Mutants of a minibinder against bovine gastrotropin

The target is gastrotropin from Bos taurus.

Target sequence: AFTGKYETESEKNYDEFMKRLGLSSDRIEKGRNFKVISEIQQDGQNFTWSQHYPGGHSISNNFTIGKETEMETVGNKKFKVTVKMEGGKVVVDSANYHHTVEIVDGKLVEVSTFGGVIYERVSKKVA

Starting minibinder sequence: SPEFDEFQRLFGMVLAKVYRRAKAEAFGEPESDEEVDFLGDSPKVAALFFVVAQAMQPIYGGYLEEFVRGDSVGRQAVYNALRDMLQN

Predicted complex (target, then binder):
Amino acid sequence: AFTGKYETESEKNYDEFMKRLGLSSDRIEKGRNFKVISEIQQDGQNFTWSQHYPGGHSISNNFTIGKETEMETVGNKKFKVTVKMEGGKVVVDSANYHHTVEIVDGKLVEVSTFGGVIYERVSKKVA
Amino acid sequence: SPEFDEFQRLFGMVLAKVYRRAKAEAFGEPESDEEVDFLGDSPKVAALFFVVAQAMQPIYGGYLEEFVRGDSVGRQAVYNALRDMLQN
């Protein structure tokens, strides 16, 4: 259900969330107009989830729902995380901060919560 | 390329710093200068780091876009911007 290639089309509370993380206005502005491209291949509980960046640079992670997996993110940072599936949503959470992803009307909707701020990123399917 | 490797290293340090600030706030603790071991950390740490890292994707993309479009002077400006973030 998540399989596709997606490009950011809108965001909610971007400025507020980045300020909550302690970023200055200059840094917030640097990311304001950048559209994240995500490419997802889902085969049951197995996902390949990639982001495509300028210069032909991509970051790809393979994971299985419920299985602790080593992942890589921006800046060559590696970490271990277990991704869950709850009610059709892909979820990474604890009691006070979480990230969820779901498909709503064919669009990829990502929601992050931290410090009482809810950041939403909506991406349209482009392939 | 050695230039891209340096960009990656600097951004990784920035990401770790943003995470340390968020962790200090989330847990009501003083911000630590200790290097964080994300591969051995608890589930609470992993979830918070994931939230921070996902949020930082557009920031990363914006700086990388400027980096790949720039000549050596432009790339140095990106390095300087990243280094400045580490001092705040």
């Amino acid at each position: 259900a998540f399989t596709g290639k997606y490009e950011t089309e809108s965001e909610k509370n971007y400025d507020e969330f980045m300020k909550r993380l302690g970023l200055s206005s200059d840094r917030i502005e640097k990311g304001r107009n950048f559209k994240v491209i995500s490419e997802i291949q889902q085969d049951g509980q197995n996902f390949t989830w990639s982001q495509h960046y300028p210069g032909g640079h991509s970051i790809s992670n393979n994971f299985t729902i419920g299985k602790e997996t080593e992942m890589e993110t921006v800046g060559n940072k590696k970490f271990k995380v277990t991704v869950k599936m709850e009610g059709g949503k892909v979820v990474v959470d604890s009691a006070n901060y979480h990230h969820t992803v779901e498909i709503v009307d064919g669009k990829l909707v990502e929601v992050s919560t931290f410090g009482g701020v809810i950041y939403e990123r909506v991406s349209k399917k482009v392939a | 390329s050695p230039e891209f490797d340096e960009f990656q290293r600097l951004f990784g340090m920035v990401l770790a710093k943003v995470y340390r600030r968020a962790k200090a706030e989330a847990f009501g603790e003083p911000e630590s200068d200790e290097e964080v071991d994300f591969l051995g950390d608890s589930p609470k740490v992993a979830a918070l780091f994931f939230v921070v890292a996902q949020a930082m994707q557009p920031i990363y993309g914006g700086y990388l876009e400027e980096f790949v479009r720039g000549d050596s002077v432009g790339r140095q400006a990106v390095y300087n911007a990243l280094r400045d973030m580490l001092q705040n």

All structures and effects described here are computed predictions rather than measurements, and real binding may differ.

Mutant 1 carries G62A and N88Q. Binder Gly62, in helix 2, only grazes target Lys30 and Phe34, and the terminal Asn88 has no lasting contact. This sequence is predicted to bind slightly more tightly than the start and becomes the running best. Ala62 rests against target Lys30, while Gln88 just brushes Ser24. The added methyl may fill a small gap and steady the helix, though neither mutation is tested alone.

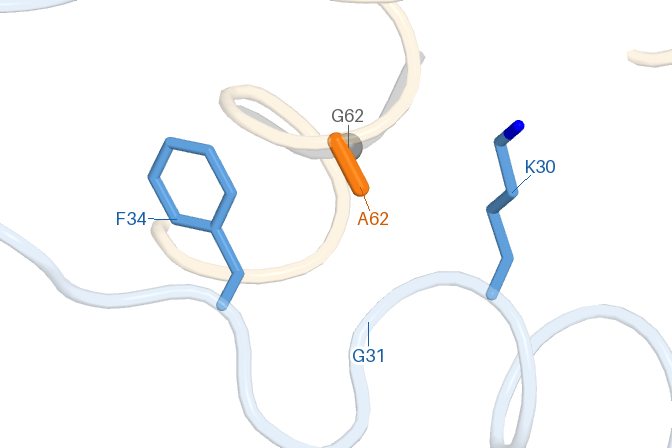
G62A beside target Lys30, Gly31 and Phe34, with the old side chain gray, the new one orange and target residues blue. Only one of the repeated predictions is pictured each time, with dashes for its possible hydrogen bonds; only those that persist from model to model count as bonds in the text.

Mutant 2 combines A55M and P58E in helix 2. Binder Ala55 touches target Phe17 and Met18, and Pro58 lies against target Tyr14, Gly31, Val36 and Arg121. Relative to the running best, the pair makes a poorer predicted binder and is dropped. Met55 extends to target Leu21 and Tyr119. Glu58 forms a hydrogen bond with target Tyr119 and a salt bridge with Arg121, but sits near Glu11. Charge repulsion, the cost of burying a carboxylate or crowding by methionine could outweigh these gains.

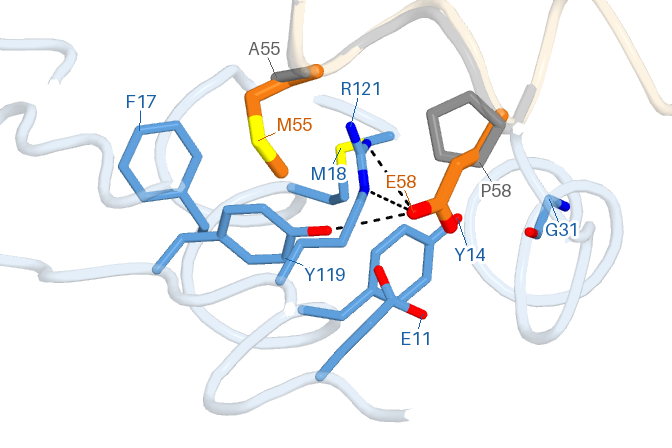
A55M and P58E among target Glu11, Tyr14, Phe17, Met18, Tyr119 and Arg121.

Mutant 3 carries Q54L and Q88T. Binder Gln54, in helix 2, contacts target His99 and makes a backbone hydrogen bond with Arg121; Gln88 skims target Ser24. The predicted effect on binding is negligible, and neither is kept. Leu54 preserves both interactions and Thr88 has no stable partner, suggesting that neither amide is essential.

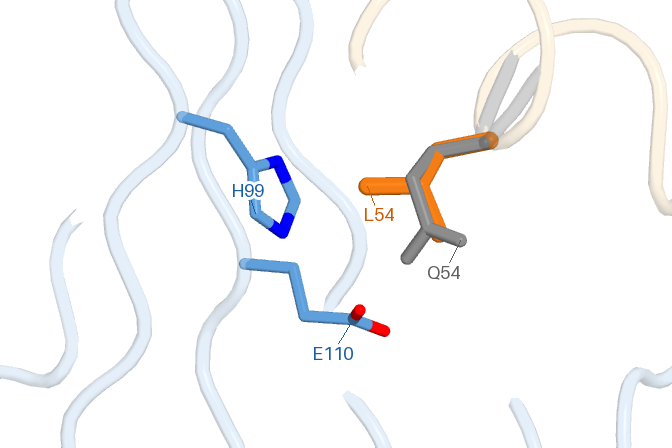
Q54L with target His99 and Glu110.

Mutant 4 places Q8H and G12D in helix 1. Binder Gln8 packs against and hydrogen bonds to target Asn76, while Gly12 lightly touches target Gly75 and Lys77. Introducing the pair decreases predicted affinity, so the running best stands. His8 makes only glancing contacts. Asp12 meets target Gly75 and forms a salt bridge with Lys77, but binder Phe11 and Leu15 lose their respective contacts with those residues. The new bridge probably cannot repay the lost hydrogen bond and packing.

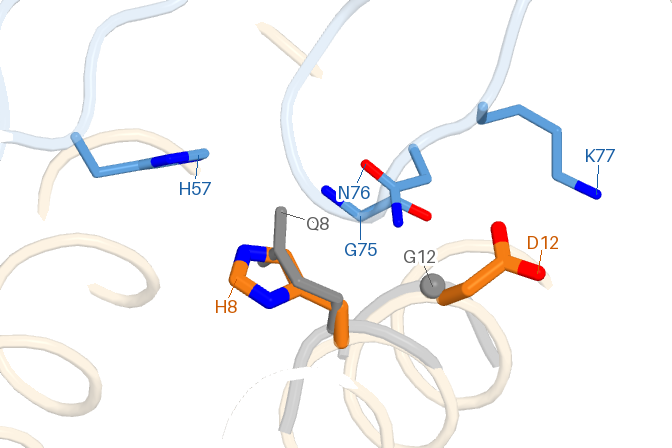
Q8H and G12D near target His57, Gly75, Asn76 and Lys77.

Mutant 5 is A81E, in helix 3, where binder Ala81 makes a backbone hydrogen bond with target Arg27. The sequence is predicted to bind about as tightly as the running best and is set aside. Glu81 keeps that bond, which needs no particular side chain, and adds no contact of its own.

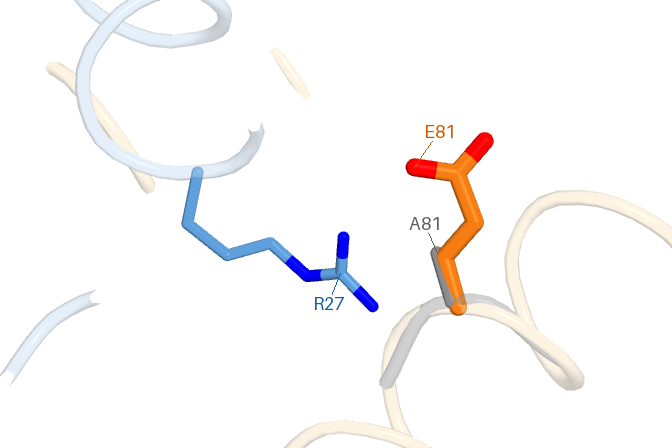
A81E beside target Arg27.

Mutant 6 is E66W, in helix 2, where binder Glu66 forms a salt bridge with target Lys30. The mutation gives a roughly equivalent binder in the prediction and is not kept. Trp66 lies against the same lysine, so nonpolar contact may compensate for the lost charge pair.

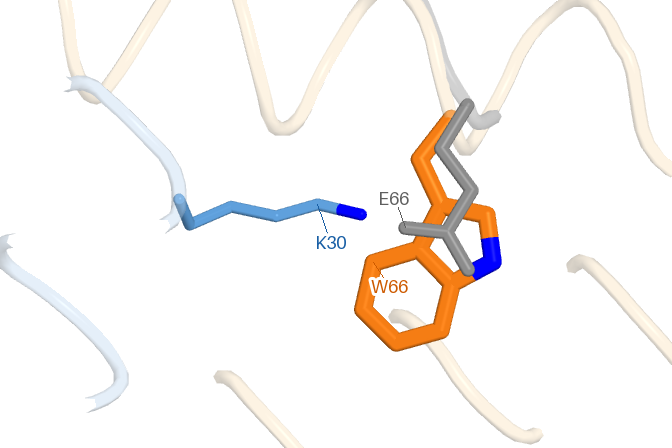
E66W beside target Lys30.

Mutant 7 is M85W, in helix 3, where binder Met85 leans on target Arg27. The computed effect on binding is slightly favorable, making this the running best. Trp85 covers both Arg27 and Leu23 of the target, and binder Val18 now meets Leu23 too. The broad ring plausibly extends a small hydrophobic patch, although binder Tyr63 loses its hydrogen bond to target Arg27.

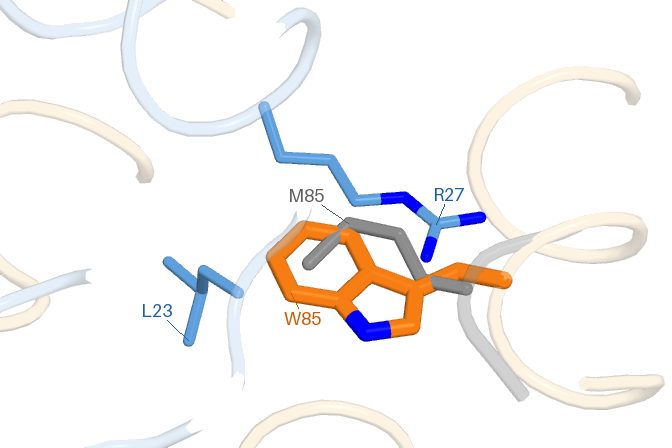
M85W with target Leu23 and Arg27.

Mutant 8 joins D41L, in the loop before helix 2, with A81E. Neither binder Asp41 nor Ala81 holds a steady target contact in the running best. Introducing the pair increases predicted affinity, and both are carried forward. Glu81 now forms a salt bridge with target Lys30, while Leu41 still has no partner. The bridge may help, but A81E alone was neutral before Trp85 was present, so the gain could also depend on that background or on an indirect effect of Leu41.

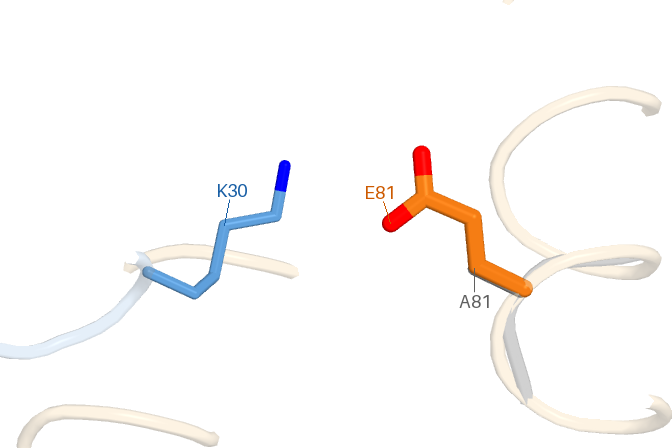
A81E beside target Lys30.

Mutant 9 is V18W, in helix 1, where binder Val18 touches target Leu23. The sequence is predicted to bind more loosely and is dropped. Trp18 retains that contact and hydrogen bonds to the backbone of target Leu21, but binder Arg21 stops packing against target Gly22, and more distant contacts shift. The ring may be too bulky to fit without disturbing its neighbors.

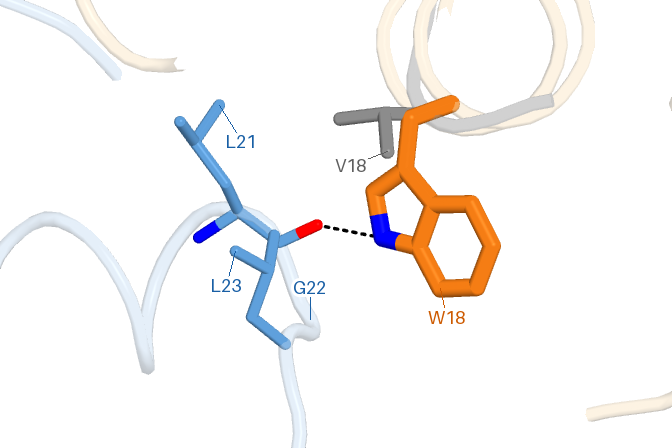
V18W near target Leu21, Gly22 and Leu23.

Mutant 10 carries L39E and W85M. Binder loop residue Leu39 contacts target Glu70, Lys78, Phe79 and Lys80, and Trp85 spans target Leu23 and Arg27. Relative to the running best, the modelled binder is about equivalent, and neither mutation is adopted. Glu39 packs only against target Lys78 and lies near the like charge of Glu70; Met85 loses target Leu23. The contacts do not explain why these losses cost so little.

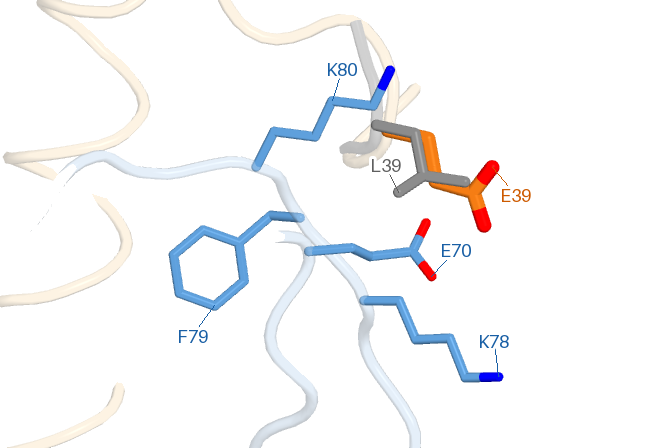
L39E with target Glu70, Lys78, Phe79 and Lys80.

Mutant 11 pairs F50N with E66W in helix 2. Binder Phe50 sits against target Phe79, Val92 and His99, and Glu66 pairs with target Lys30. The expected effect on binding is essentially nil, so the running best stays. Asn50 keeps target Phe79 and Val92 but loses His99. Trp66 settles on target Lys30, whose bridge to binder Glu81 also disappears. Neither the phenyl ring nor these salt bridges appears indispensable, though the mutations could offset each other.

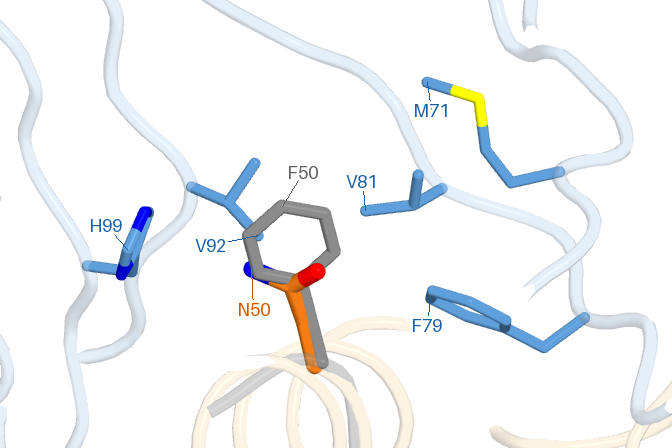
F50N among target Met71, Phe79, Val81, Val92 and His99.

Mutant 12 is V45E, early in helix 2, where binder Val45 has no persistent target contact. Introducing it raises predicted affinity, and it joins the running best. Glu45 has no steady partner either, so direct contacts do not explain the gain. Elsewhere, binder Ala46 regains target Val81, binder Gln54 regains its backbone bond with target Arg121, and binder Glu65 reaches target Phe34. Glutamate suits a helix start better than branched valine, which may help seat helix 2.

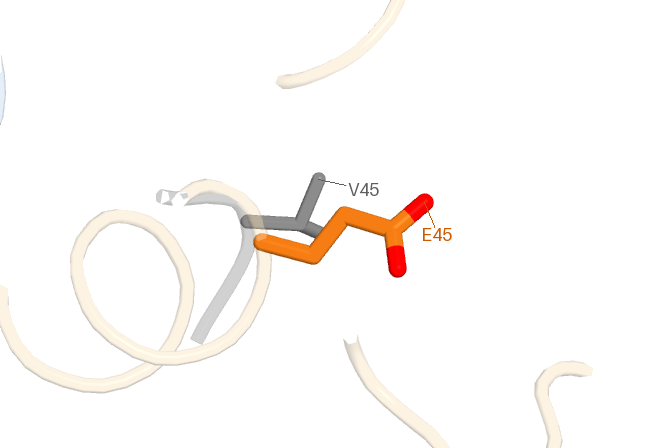
V45E, with no target residue near enough to be drawn.

Mutant 13 is G61I, in helix 2, where binder Gly61 grazes target Phe34, Tyr53 and Pro54. The sequence binds with much the same predicted tightness and is not kept. Ile61 packs against these target residues and Val36, but binder Gln54, Gln57 and Pro58 give up some existing interactions. The gains and losses may cancel.

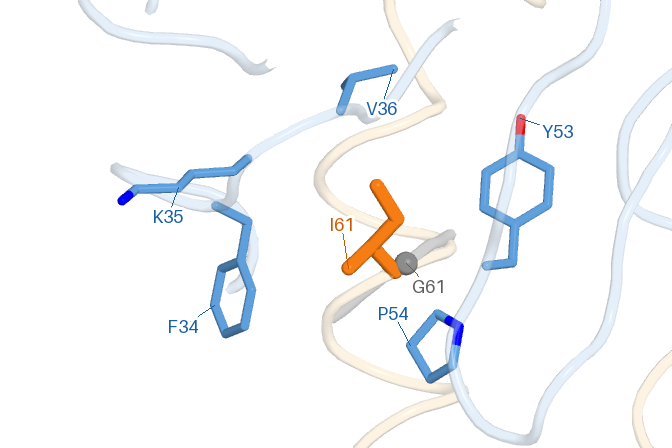
G61I near target Phe34, Val36, Tyr53 and Pro54.

Mutant 14 is G61V, at the same lightly engaged glycine. It too makes an equivalent predicted binder, and Gly61 stays. Val61 contacts target Phe34, Tyr53 and Pro54, while binder Pro58 again loses target Phe34. Both branched side chains seem to redistribute packing without improving it.

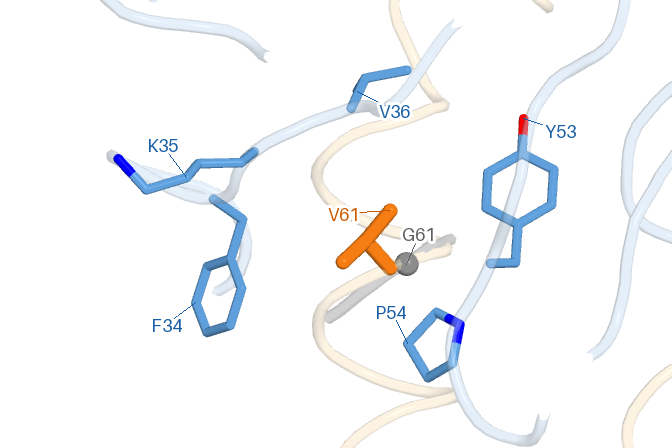
G61V near target Phe34, Val36, Tyr53 and Pro54.

Mutant 15 carries E65L and W85M. Binder Glu65, in helix 2, lies on target Phe34 and Pro54, and Trp85 on target Leu23 and Arg27. The computed effect on binding is neutral, and neither is retained. Leu65 keeps the same partners, suggesting that charge matters little there. Met85 again loses target Leu23, so any advantage of tryptophan is probably small.

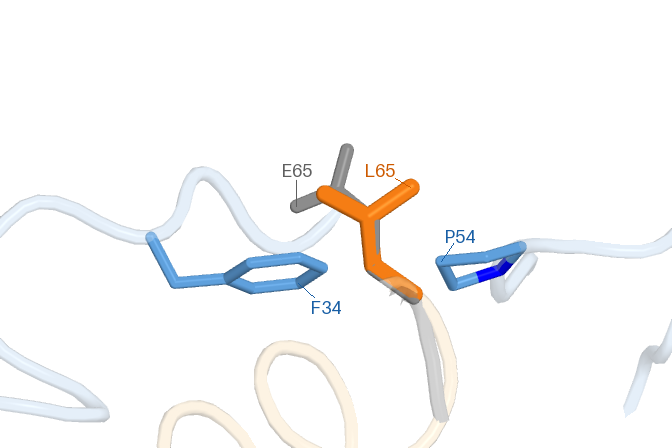
E65L with target Phe34 and Pro54.

Mutant 16 combines F50I and W85Q. Binder Phe50 touches target Phe79, Val92 and His99, and Trp85 covers target Leu23 and Arg27. Introducing the pair lowers predicted affinity, and it is dropped. Ile50 keeps its partners and adds target Val81. Gln85 also keeps its partners and hydrogen bonds to target Gly22, Ser24 and Arg27, yet binder Val18, Arg21 and Phe27 lose packing contacts. The new bonds may not repay the cost of shedding water, or isoleucine may shift helix 2; the two effects cannot be separated.

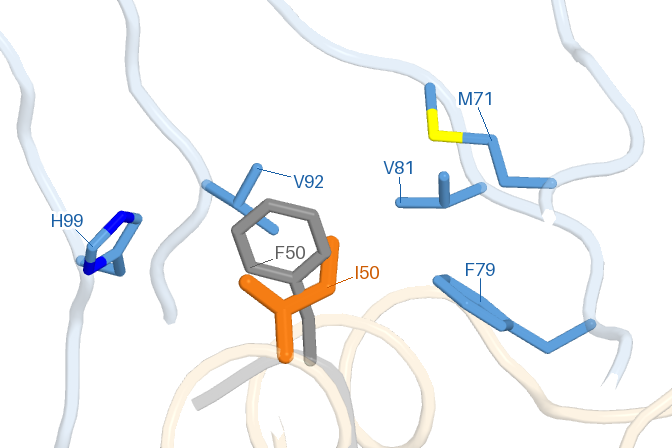
F50I among target Met71, Phe79, Val81, Val92 and His99.

The best design overall is mutant 12, which carries D41L, V45E, G62A, A81E, M85W and N88Q. It is predicted to bind far better than the start, with a confidently modelled interface.

Final sequence: SPEFDEFQRLFGMVLAKVYRRAKAEAFGEPESDEEVDFLGLSPKEAALFFVVAQAMQPIYGAYLEEFVRGDSVGRQAVYNELRDWLQQ

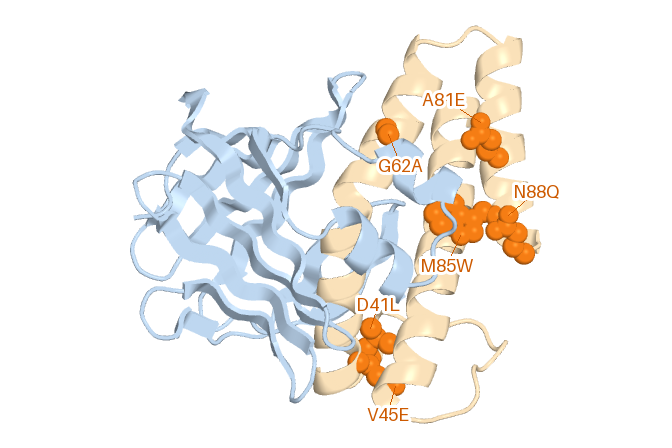
The final complex, with the target pale blue, the binder pale orange and side chains that differ from the start as orange spheres.

The predictions favor a largely hydrophobic helix 2 as the core of the interface. Binder Leu48 meets target Tyr97 and Phe114, binder Phe49 and Phe50 meet target Phe79, and binder Ala55, Met56 and Ile59 cover target Phe17, Met18 and Leu23. Polar links join binder Gln57 to target Arg121, binder Tyr60 to target His57 and, from helix 1, binder Gln8 to target Asn76. Many of these positions are never varied, so their importance is inferred from the structure.

Around this core, the predictions favor binder alanine at 62 and glutamate at 81 near target Lys30, and leucine at 41, although each gains only as part of a pair. Glutamate at 45 helps without steady target contact, and tryptophan at 85 is mildly preferred against target Leu23 and Arg27. Binder positions 39, 54, 61, 65 and 66 tolerate the substitutions tried, without predicted benefit. The predictions disfavor tryptophan at 18 and the combinations A55M with P58E, Q8H with G12D, and F50I with W85Q. Each adds a hydrogen bond or salt bridge while giving up existing packing, a trade this target does not appear to reward.